How a nanobody grips a bacterial HNH/ENDO VII nuclease, change by change

The target is a bacterial nuclease of the HNH/ENDO VII superfamily with a conserved WHH motif, possibly one domain of a longer protein. The binder is a nanobody of 113 residues. Both are numbered sequentially along the chains shown.

Target sequence: MRIYGYVFNSNSLVDIFGLMADFPTNVDFTGSPDLFPVTGNQKNIVEIVMTGDRDADFTRAYKEAGISKSEMKGKGYTWHHVHDFDSTTGKTTMQLVTTSPHEAKGSASQFAEHLKVEYDTFEAKMKAYEQGWRKEPKKIKCK

Starting binder sequence: QVQLQESGGGLVQPGGSLRLSCAASGTDVSKSYLGWYRQAPGKERELVASISPRGSTKYAESVEGRFTISRDNVKNTLYLQMNSLKPEDTAMYYCRDFFTQSWGQGTQVTVSS

In silico complex, binder last:
């Protein structure tokens, strides 16, 4: 009999006997060849104040990096939230890396655990707003 | 302008220890994303250790448990404590500020009996 069970602790997906997935924490691409190869005044490691929303975080990171978000579309890169969230300031480090399969706990998980919300939800954006880290979010209506 | 100056390298026997320093000016070490790289002759420069502004650290697998990155915010200086040194640790060591993309000039570490 093959048993597939999932045991969720705060940040792990586990099944019994071969489908156990334990996502690494503290993945850090500093010095990695997976980092976007910057030119000129561009940066691939930057600091942002977190927003509760990954798309808004990425927009802030691109601005800090001096990299056009639209020029990066389709190039196979994404921003990684380093596991260095500061709950007092809302700050974290962001790293622009290849969109290779990497599932890792980072500052979005730290934010979620600290503020008791799920990242990328209206509730997370409201918590960031209450901390002074972003403008008040608008509720998105479905068509 | 950011300036980084390494010191503390030298000749040491296997199993010995050294502490490297990187004195910074033009940047605040406590708010910087900093690291140590090394380059052995004929090899590519590789990351040894890094520390984020919030204190999150990363180590190359080959040095984990033996090296410790730290900083002194009063002296505005980055450190690398290197223990249990091995001949393969022989290299030129450089400090780097990732936010400004600045490099120091390097300090030589030689581990030889």
């Amino acid at each position: 009999m093959r048993i597939y069970g999932y045991v969720f602790n705060s940040n792990s997906l586990v099944d019994i006997f071969g489908l156990m997935a334990d996502f690494p924490t503290n993945v850090d691409f500093t010095g990695s060849p997976d980092l976007f190869p910057v030119t000129g005044n561009q940066k691939n490691i930057v600091e942002i104040v977190m927003t509760g929303d990954r798309d808004a975080d990425f927009t802030r990171a691109y601005k800090e990096a001096g990299i056009s978000k639209s020029e990066m579309k389709g190039k196979g890169y994404t921003w990684h939230h380093v596991h260095d969230f500061d709950s007092t300031t809302g700050k974290t480090t962001m790293q622009l890396v290849t969109t290779s399969p990497h599932e890792a706990k980072g500052s979005a998980s730290q934010f979620a655990e600290h503020l008791k919300v799920e990242y990328d939800t209206f509730e997370a954006k409201m918590k960031a707003y209450e901390q002074g880290w972003r403008k008040e979010p608008k509720k998105i209506k479905c068509k | 302008q950011v300036q980084l100056q390494e010191s503390g390298g030298g000749l040491v026997q296997p199993g010995g220890s050294l502490r490297l320093s990187c004195a910074a000016s033009g940047t605040d070490v406590s708010k910087s994303y900093l690291g140590w790289y090394r380059q052995a002759p004929g090899k590519e420069r590789e990351l040894v250790a890094s520390i984020s502004p919030r204190g999150s650290t990363k180590y190359a697998e080959s040095v984990e448990g033996r090296f410790t990155i730290s900083r002194d915010n009063v002296k505005n200086t980055l450190y690398l404590q290197m223990n249990s040194l091995k001949p393969e640790d022989t290299a030129m060591y450089y400090c780097r500020d990732f936010f400004t993309q600045s490099w120091g000039q390097g300090t030589q570490v030689t581990v030889s009996s």

No laboratory binding data enter this account: every structure and every effect is computed.

The modelled site joins a loop around the target's T25 to G31, strand residues such as I45, E47 and T93, and an acidic patch where E47, D84 and D86 lie near one another. In the starting binder, R54 in CDR2 reaches the acidic patch, Y33 in CDR1 and K58 in CDR2 meet the T25 to G31 loop, and F98 and F99 in CDR3 cover T30 and the strand around I45. Each trial below changes the parent sequence, meaning the best design so far.

Trial 1 makes two changes in CDR2, P53N and S56Q. Does the P53N, S56Q variant still hold onto the target as well as before?

Prediction: No, it holds on far less well, and the parent sequence stays. In the parent, P53 only grazes the target's E47, D84 and T93, and S56 only grazes H83 and D84. The variant gets no reliable placement on the target. Such slight contacts do not explain so large a loss.

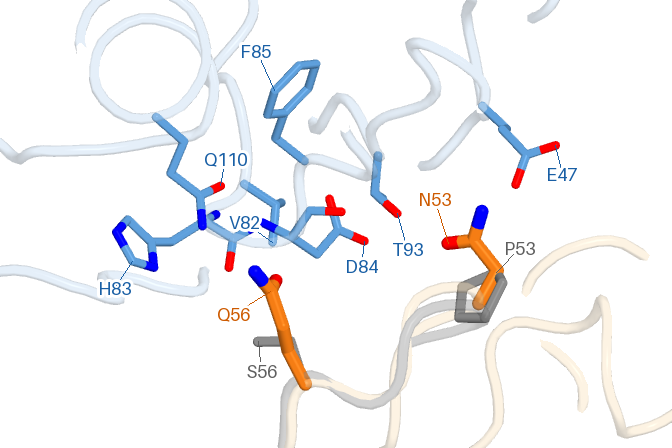
P53N and S56Q, laid onto the parent's pose, near the target's E47, H83, D84 and T93, with old side chains gray, new ones orange and target residues blue. Each close-up shows one of several predicted models, with close polar atoms joined by dashes; the text follows the consensus of the predictions, so the two can differ.

Trial 2 changes R54W and S56Y in CDR2 and Q101T in CDR3. What does this set do to the binder's affinity for the target?

Prediction: Lowers it, by a wide margin, so the parent sequence is kept. R54 forms salt bridges with the target's E47 and D84 and hydrogen bonds to T93 and the backbone of D84, while Q101 hydrogen-bonds to the backbone of Q42. The model cannot dock the variant with confidence. A likely factor is that tryptophan has no positive charge to offer the acidic patch.

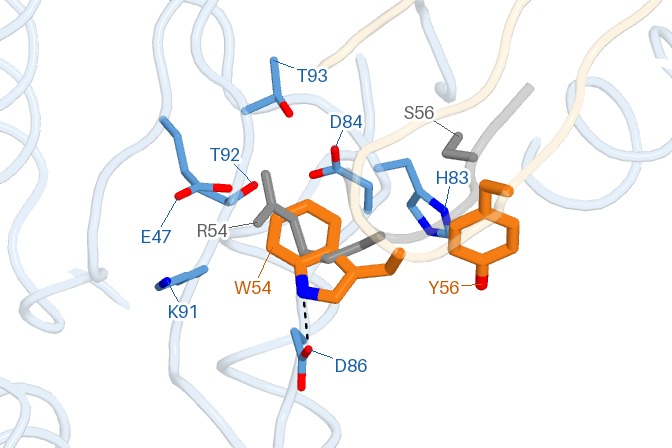
R54W and S56Y near the target's E47, H83, D84, D86 and T93.

Trial 3 changes P53H and R54E in CDR2 and Q101Y in CDR3. In which direction does this set push binding?

Prediction: Downward, and far. The parent sequence stays. R54's salt bridges with the target's E47 and D84 are at stake again, as is Q101's hydrogen bond to the backbone of Q42, and no dependable pose emerges. Glutamate would bring a negative charge to an already negative patch, so repulsion probably contributes.

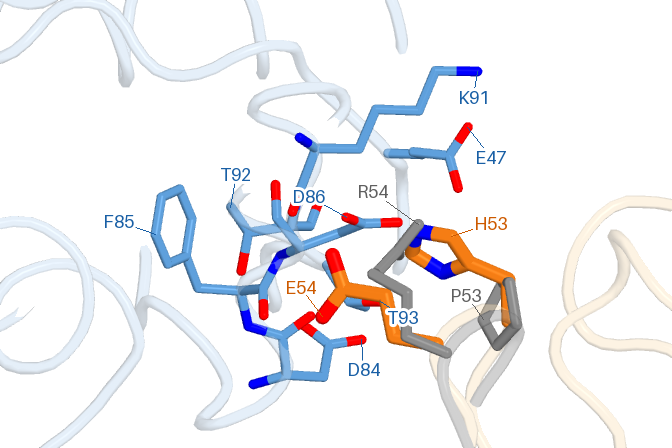
P53H and R54E, laid onto the parent's pose, near the target's E47, D84, D86 and T93.

Trial 4 changes Y33F in CDR1 and F98L in CDR3. Does the Y33F, F98L variant still hold onto the target as well as before?

Prediction: Yes, and even better, so both changes carry forward. Y33 hydrogen-bonds to the target's D28, T30 and Q95; F33 gives these up but still packs against T30 and T93. L98 keeps F98's contact with T30 and loses the one with I45. Elsewhere, F99 gains T93 and S52 loses its hydrogen bond to D84. More contacts go than come, so the list does not explain the gain.

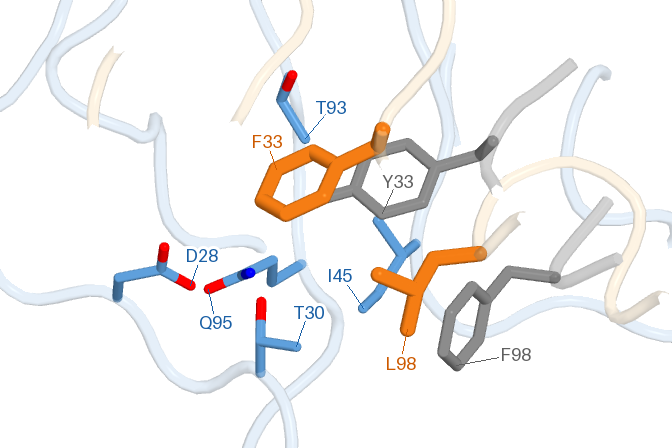
Y33F and F98L near the target's D28, T30, I45, T93 and Q95.

Trial 5 makes three neighboring changes in CDR2: R54Y, G55V and S56T. What does this set do to the binder's affinity for the target?

Prediction: Lowers it, by a wide margin, and the parent sequence is unchanged. G55 has no steady contact with the target and S56 only a slight one, whereas R54 holds E47 and D84 through salt bridges. The variant has no trustworthy pose. Tyrosine is large and can hydrogen-bond, but it is uncharged, which probably leaves the acidic patch unanswered.

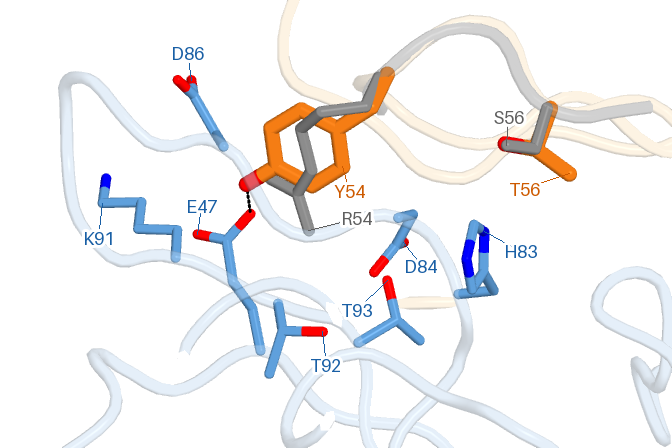
R54Y and S56T near the target's E47, H83, D84, D86 and T93.

Trial 6 changes F33L in CDR1 and R54K in CDR2. In which direction does this pair push binding?

Prediction: Downward, and far; neither change is kept. F33 packs against the target's T30 and T93, and R54 serves E47, D84 and T93. The modelled complex no longer settles. Lysine keeps the positive charge but has fewer hydrogen-bonding groups than arginine, so charge alone may not be enough here. F33L changes too, so the blame cannot be assigned.

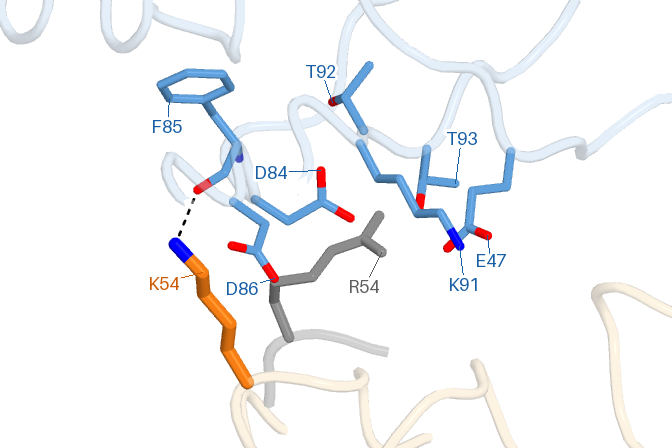
R54K near the target's E47, D84, D86, K91 and T93.

Trial 7 makes two CDR3 changes, L98E and Q101L. Does the L98E, Q101L variant still hold onto the target as well as before?

Prediction: Yes, and even better, and both changes join the parent sequence. E98 still packs against the target's T30. L101 trades Q101's hydrogen bond to the backbone of Q42 for packing against K43, perhaps along that lysine's carbon chain. Y37 gains G31 and S52 regains its hydrogen bond to D84, while L47 loses G31 and F99 loses T93 and its backbone hydrogen bond to K43. The pair is tested together, so neither change earns the credit alone.

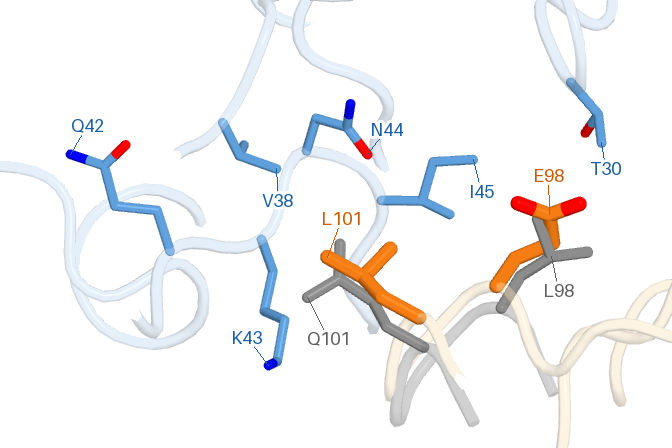
L98E and Q101L near the target's T30, Q42, K43 and I45.

Trial 8 changes R54N in CDR2 and E98S in CDR3. What does this pair do to the binder's affinity for the target?

Prediction: Lowers it, by a wide margin, so the parent sequence stands. R54 bridges the target's E47 and D84, while E98 packs against T30. With both replaced, no convincing pose is found. Asparagine is shorter than arginine and carries no charge, so it probably cannot stand in at the acidic patch.

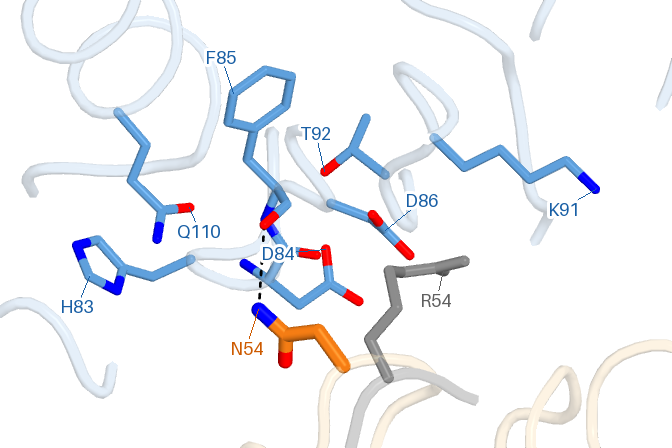
R54N near the target's H83, D84, D86, K91 and T92.

Trial 9 changes F33H in CDR1 and R54S in CDR2. In which direction does this pair push binding?

Prediction: Downward, and far, with the parent sequence retained. Here the new contacts can be read. H33 swaps packing against the target's T30 and T93 for a hydrogen bond to T30. S54 keeps the hydrogen bond to the backbone of D84 and some packing there, but both salt bridges and the contact with T93 are gone. S56 gains a hydrogen bond to the backbone of H83, which apparently does not make up for the lost charge pairing.

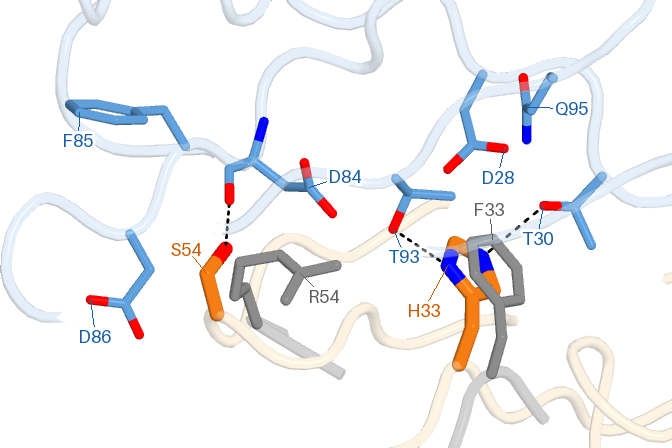
F33H and R54S near the target's D28, T30, D84, D86 and T93.

Trial 10 changes D28T in CDR1 and S52L and S56K in CDR2. Does the D28T, S52L, S56K variant still hold onto the target as well as before?

Prediction: Yes, and even better, so all three carry forward. The binder's position 28 has no steady contact before or after. S52 gives up its contacts with the target's D84, and L52 packs against V82 and T93 instead. K56 forms hydrogen bonds to H83 and the backbone of T25, where S56 had little. F33 also gains I45, while S50 loses T30 and R54 loses T92. The new nonpolar and polar contacts plausibly help, though their shares are not separated.

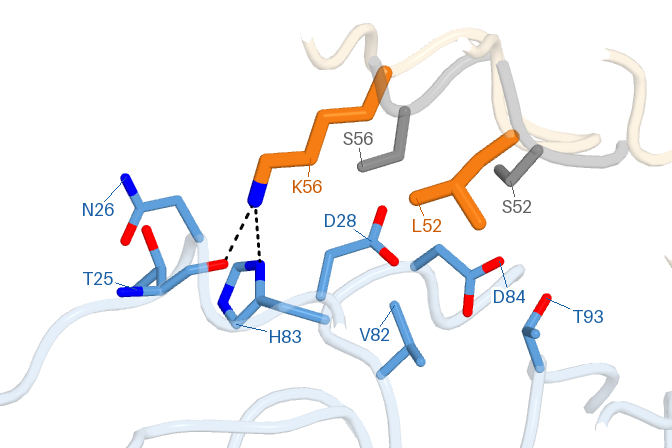
S52L and S56K near the target's T25, V82, H83, D84 and T93.

Trial 11 changes R54K in CDR2 and F99P in CDR3. What does this pair do to the binder's affinity for the target?

Prediction: Lowers it, by a wide margin, and the parent sequence stays. R54 holds the target's E47 and D84, and F99 packs against I45, V46 and E47. The variant's placement is too uncertain to read. Proline lacks the aromatic ring that covers the strand, and lysine again replaces arginine, so either change could be at fault.

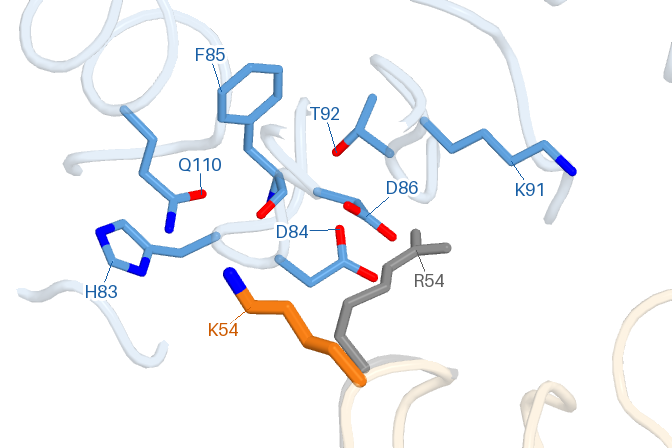
R54K, laid onto the parent's pose, near the target's H83, D84, D86, K91 and T92.

Trial 12 changes L52F in CDR2 and E98Q in CDR3. In which direction does this pair push binding?

Prediction: Downward, and far; the parent sequence holds. L52 packs against the target's V82 and T93, and E98 against T30. The variant yields no firm pose. Phenylalanine is nonpolar like leucine but bulkier, so it may not fit, while glutamine removes E98's charge. The contacts do not say which matters more.

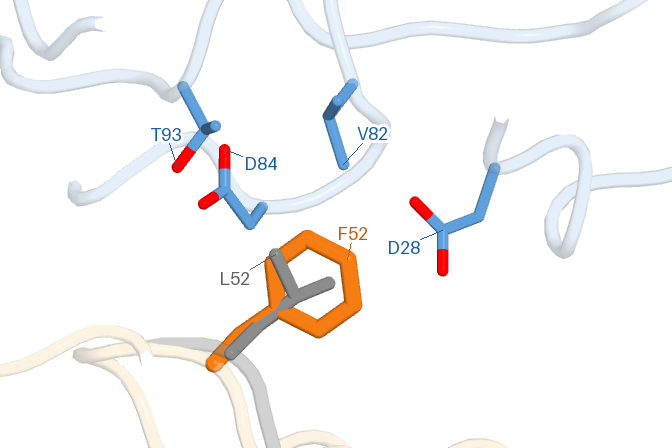
L52F near the target's D28, V82, D84 and T93.

Trial 13 changes K56S in CDR2 and E98F in CDR3. Does the K56S, E98F variant still hold onto the target as well as before?

Prediction: No, it holds on less well, though the drop is not among the largest. The parent sequence stays. S56 loses K56's hydrogen bonds to the target's H83 and the backbone of T25, a likely part of the cost. F98 still packs against T30. F99 gains T93 and a backbone hydrogen bond to K43, and L101 gains K43, but Y37 loses G31 and R54 loses its hydrogen bond to T93.

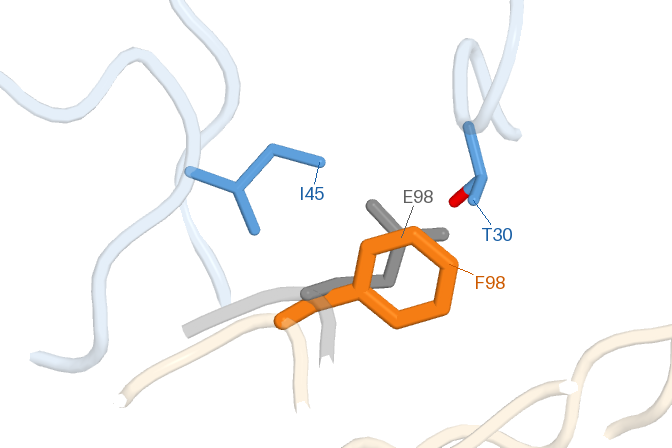
E98F near the target's T30 and I45.

Trial 14 changes P53D and K56R in CDR2 and F99W in CDR3. What does this set do to the binder's affinity for the target?

Prediction: Lowers it, by a wide margin, and none of the three is kept. The binder sits differently on the target. R56 now forms salt bridges with E47 and D84, the partners R54 has in the parent. D53 pairs with K43 but lies close to the like-charged E64. W99 packs against K43 and hydrogen-bonds to N44, leaving I45, V46 and E47. New salt bridges evidently do not guarantee a better predicted fit.

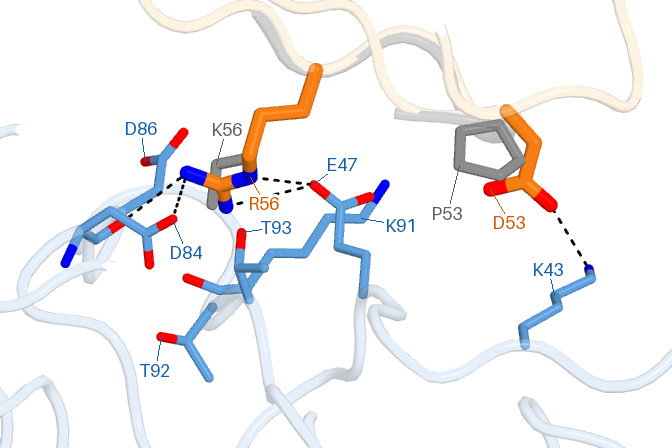
P53D and K56R, with the old binder laid onto the new pose, near the target's K43, E47, D84 and D86.

Trial 15 makes three CDR2 changes: S50E, K56E and K58R. In which direction does this set push binding?

Prediction: Downward, and far, leaving the parent sequence in place. K58 packs against the target's D28 and hydrogen-bonds to the backbone of D28 and T30; S50 lies lightly against the same two residues. No stable arrangement is predicted. K58R keeps its positive charge, but S50E puts a negative one near D28, so repulsion is a reasonable suspect.

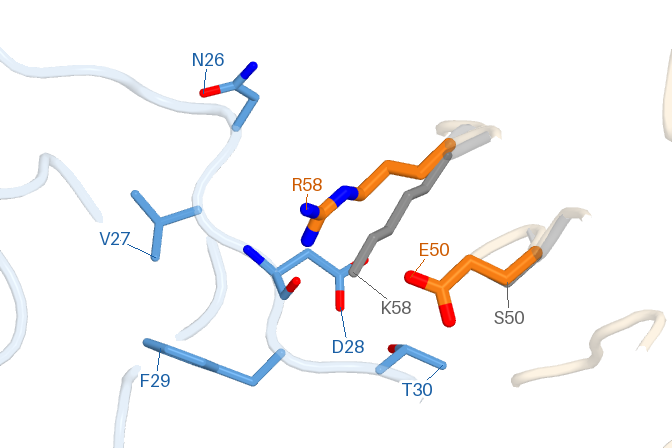
S50E and K58R, laid onto the parent's pose, near the target's N26, D28, F29 and T30.

Trial 16 changes F33L in CDR1 and S50N in CDR2. Does the F33L, S50N variant still hold onto the target as well as before?

Prediction: Yes, about as well, but with no gain to carry forward, the parent sequence stays. L33 touches the target's T30, I45 and T93 only lightly, where F33 packs firmly. N50 gains a hydrogen bond to D28 and packing against T30. L47 gains G31, E98 gains I45 and F99 a backbone hydrogen bond to K43, while L52 and R54 each lose a contact with T93. The gains and losses may roughly cancel.

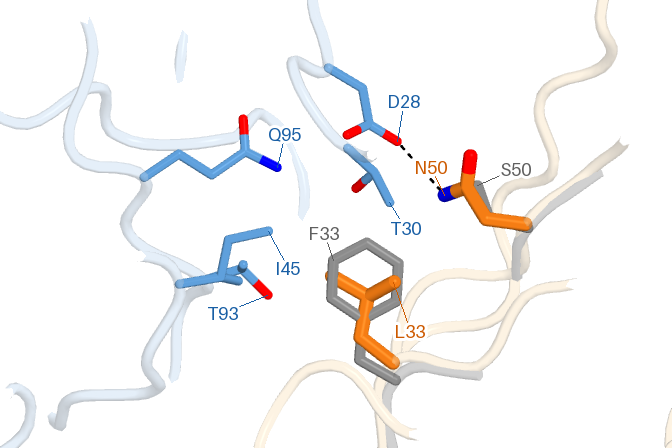
F33L and S50N near the target's D28, T30, I45, T93 and Q95.

Trial 17 changes P53L in CDR2 and F99Y in CDR3. What does this pair do to the binder's affinity for the target?

Prediction: Lowers it, by a wide margin, so the parent sequence stands. P53 has only slight contact, while F99 packs against the target's I45, V46 and E47. The variant finds no secure footing in the model. Tyrosine keeps the ring but adds a polar hydroxyl, which may suit this spot poorly; P53L could equally be responsible.

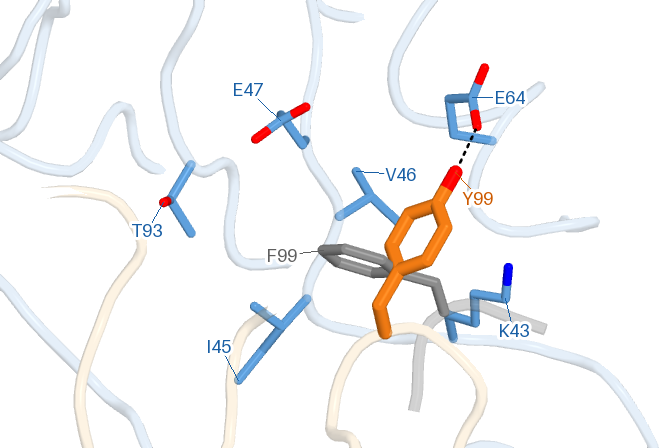
F99Y near the target's K43, I45, V46, E47 and T93.

Trial 18 changes R54E and K56L, both in CDR2. In which direction does this pair push binding?

Prediction: Downward, and far, and the parent sequence is unchanged. R54 bridges the target's E47 and D84, and K56 hydrogen-bonds to H83 and the backbone of T25. The variant has no believable pose. The pair removes two positive charges and adds a negative one beside the acidic patch, which probably works against binding.

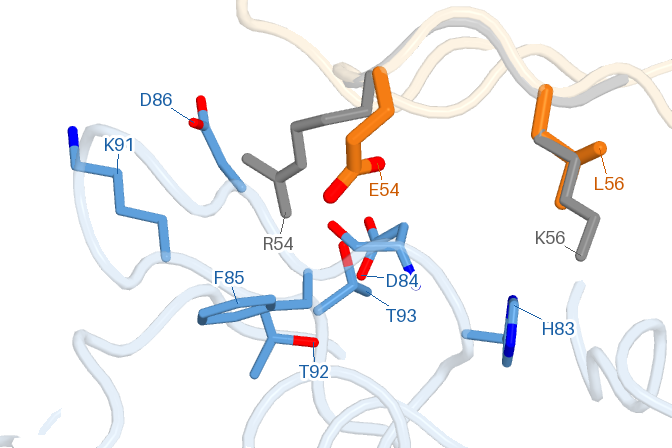
R54E and K56L, laid onto the parent's pose, near the target's E47, H83, D84, D86 and T93.

The best design is therefore the one from trial 10. It differs from the starting binder by D28T, Y33F, S52L, S56K, F98E and Q101L, and it is predicted to bind far better, with a confidently modelled interface.

Best binder sequence: QVQLQESGGGLVQPGGSLRLSCAASGTTVSKSFLGWYRQAPGKERELVASILPRGKTKYAESVEGRFTISRDNVKNTLYLQMNSLKPEDTAMYYCRDEFTLSWGQGTQVTVSS

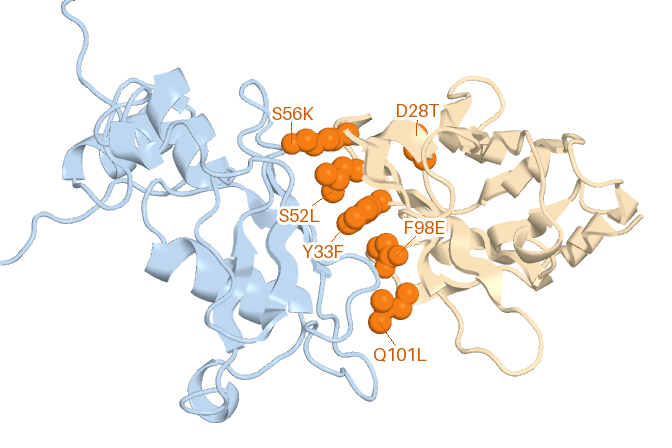
The whole complex of the best design, with the target pale blue, the binder pale orange and the side chains that differ from the start as orange spheres.

What does this target want from a binder? The predictions favor a positive, hydrogen-bonding side chain at position 54, facing the target's E47, D84 and T93. Arginine is the only residue there in any design that does well. Tryptophan, tyrosine, glutamate, asparagine, serine and lysine all come with large predicted losses, though always alongside other changes.

At position 99, phenylalanine over I45, V46 and E47 is favored; proline, tryptophan and tyrosine each appear only in much weaker variants. Position 33 suits a nonpolar side chain near T30, I45 and T93, and leucine seems tolerable when paired with S50N. Leucine at 52 meets V82 and T93, and lysine at 56 reaches T25 and H83; both arrive in a set that improves the prediction. K58 serves the backbone of D28 and T30 and is best left alone. At 98, glutamate belongs to the best design, but its own share is unproven.

The predictions advise against adding negative charge near E47, D84 and D86, or near D28. They also favor leaving P53 in place: every variant that changes it falls far, although its contacts are slight and it never changes alone.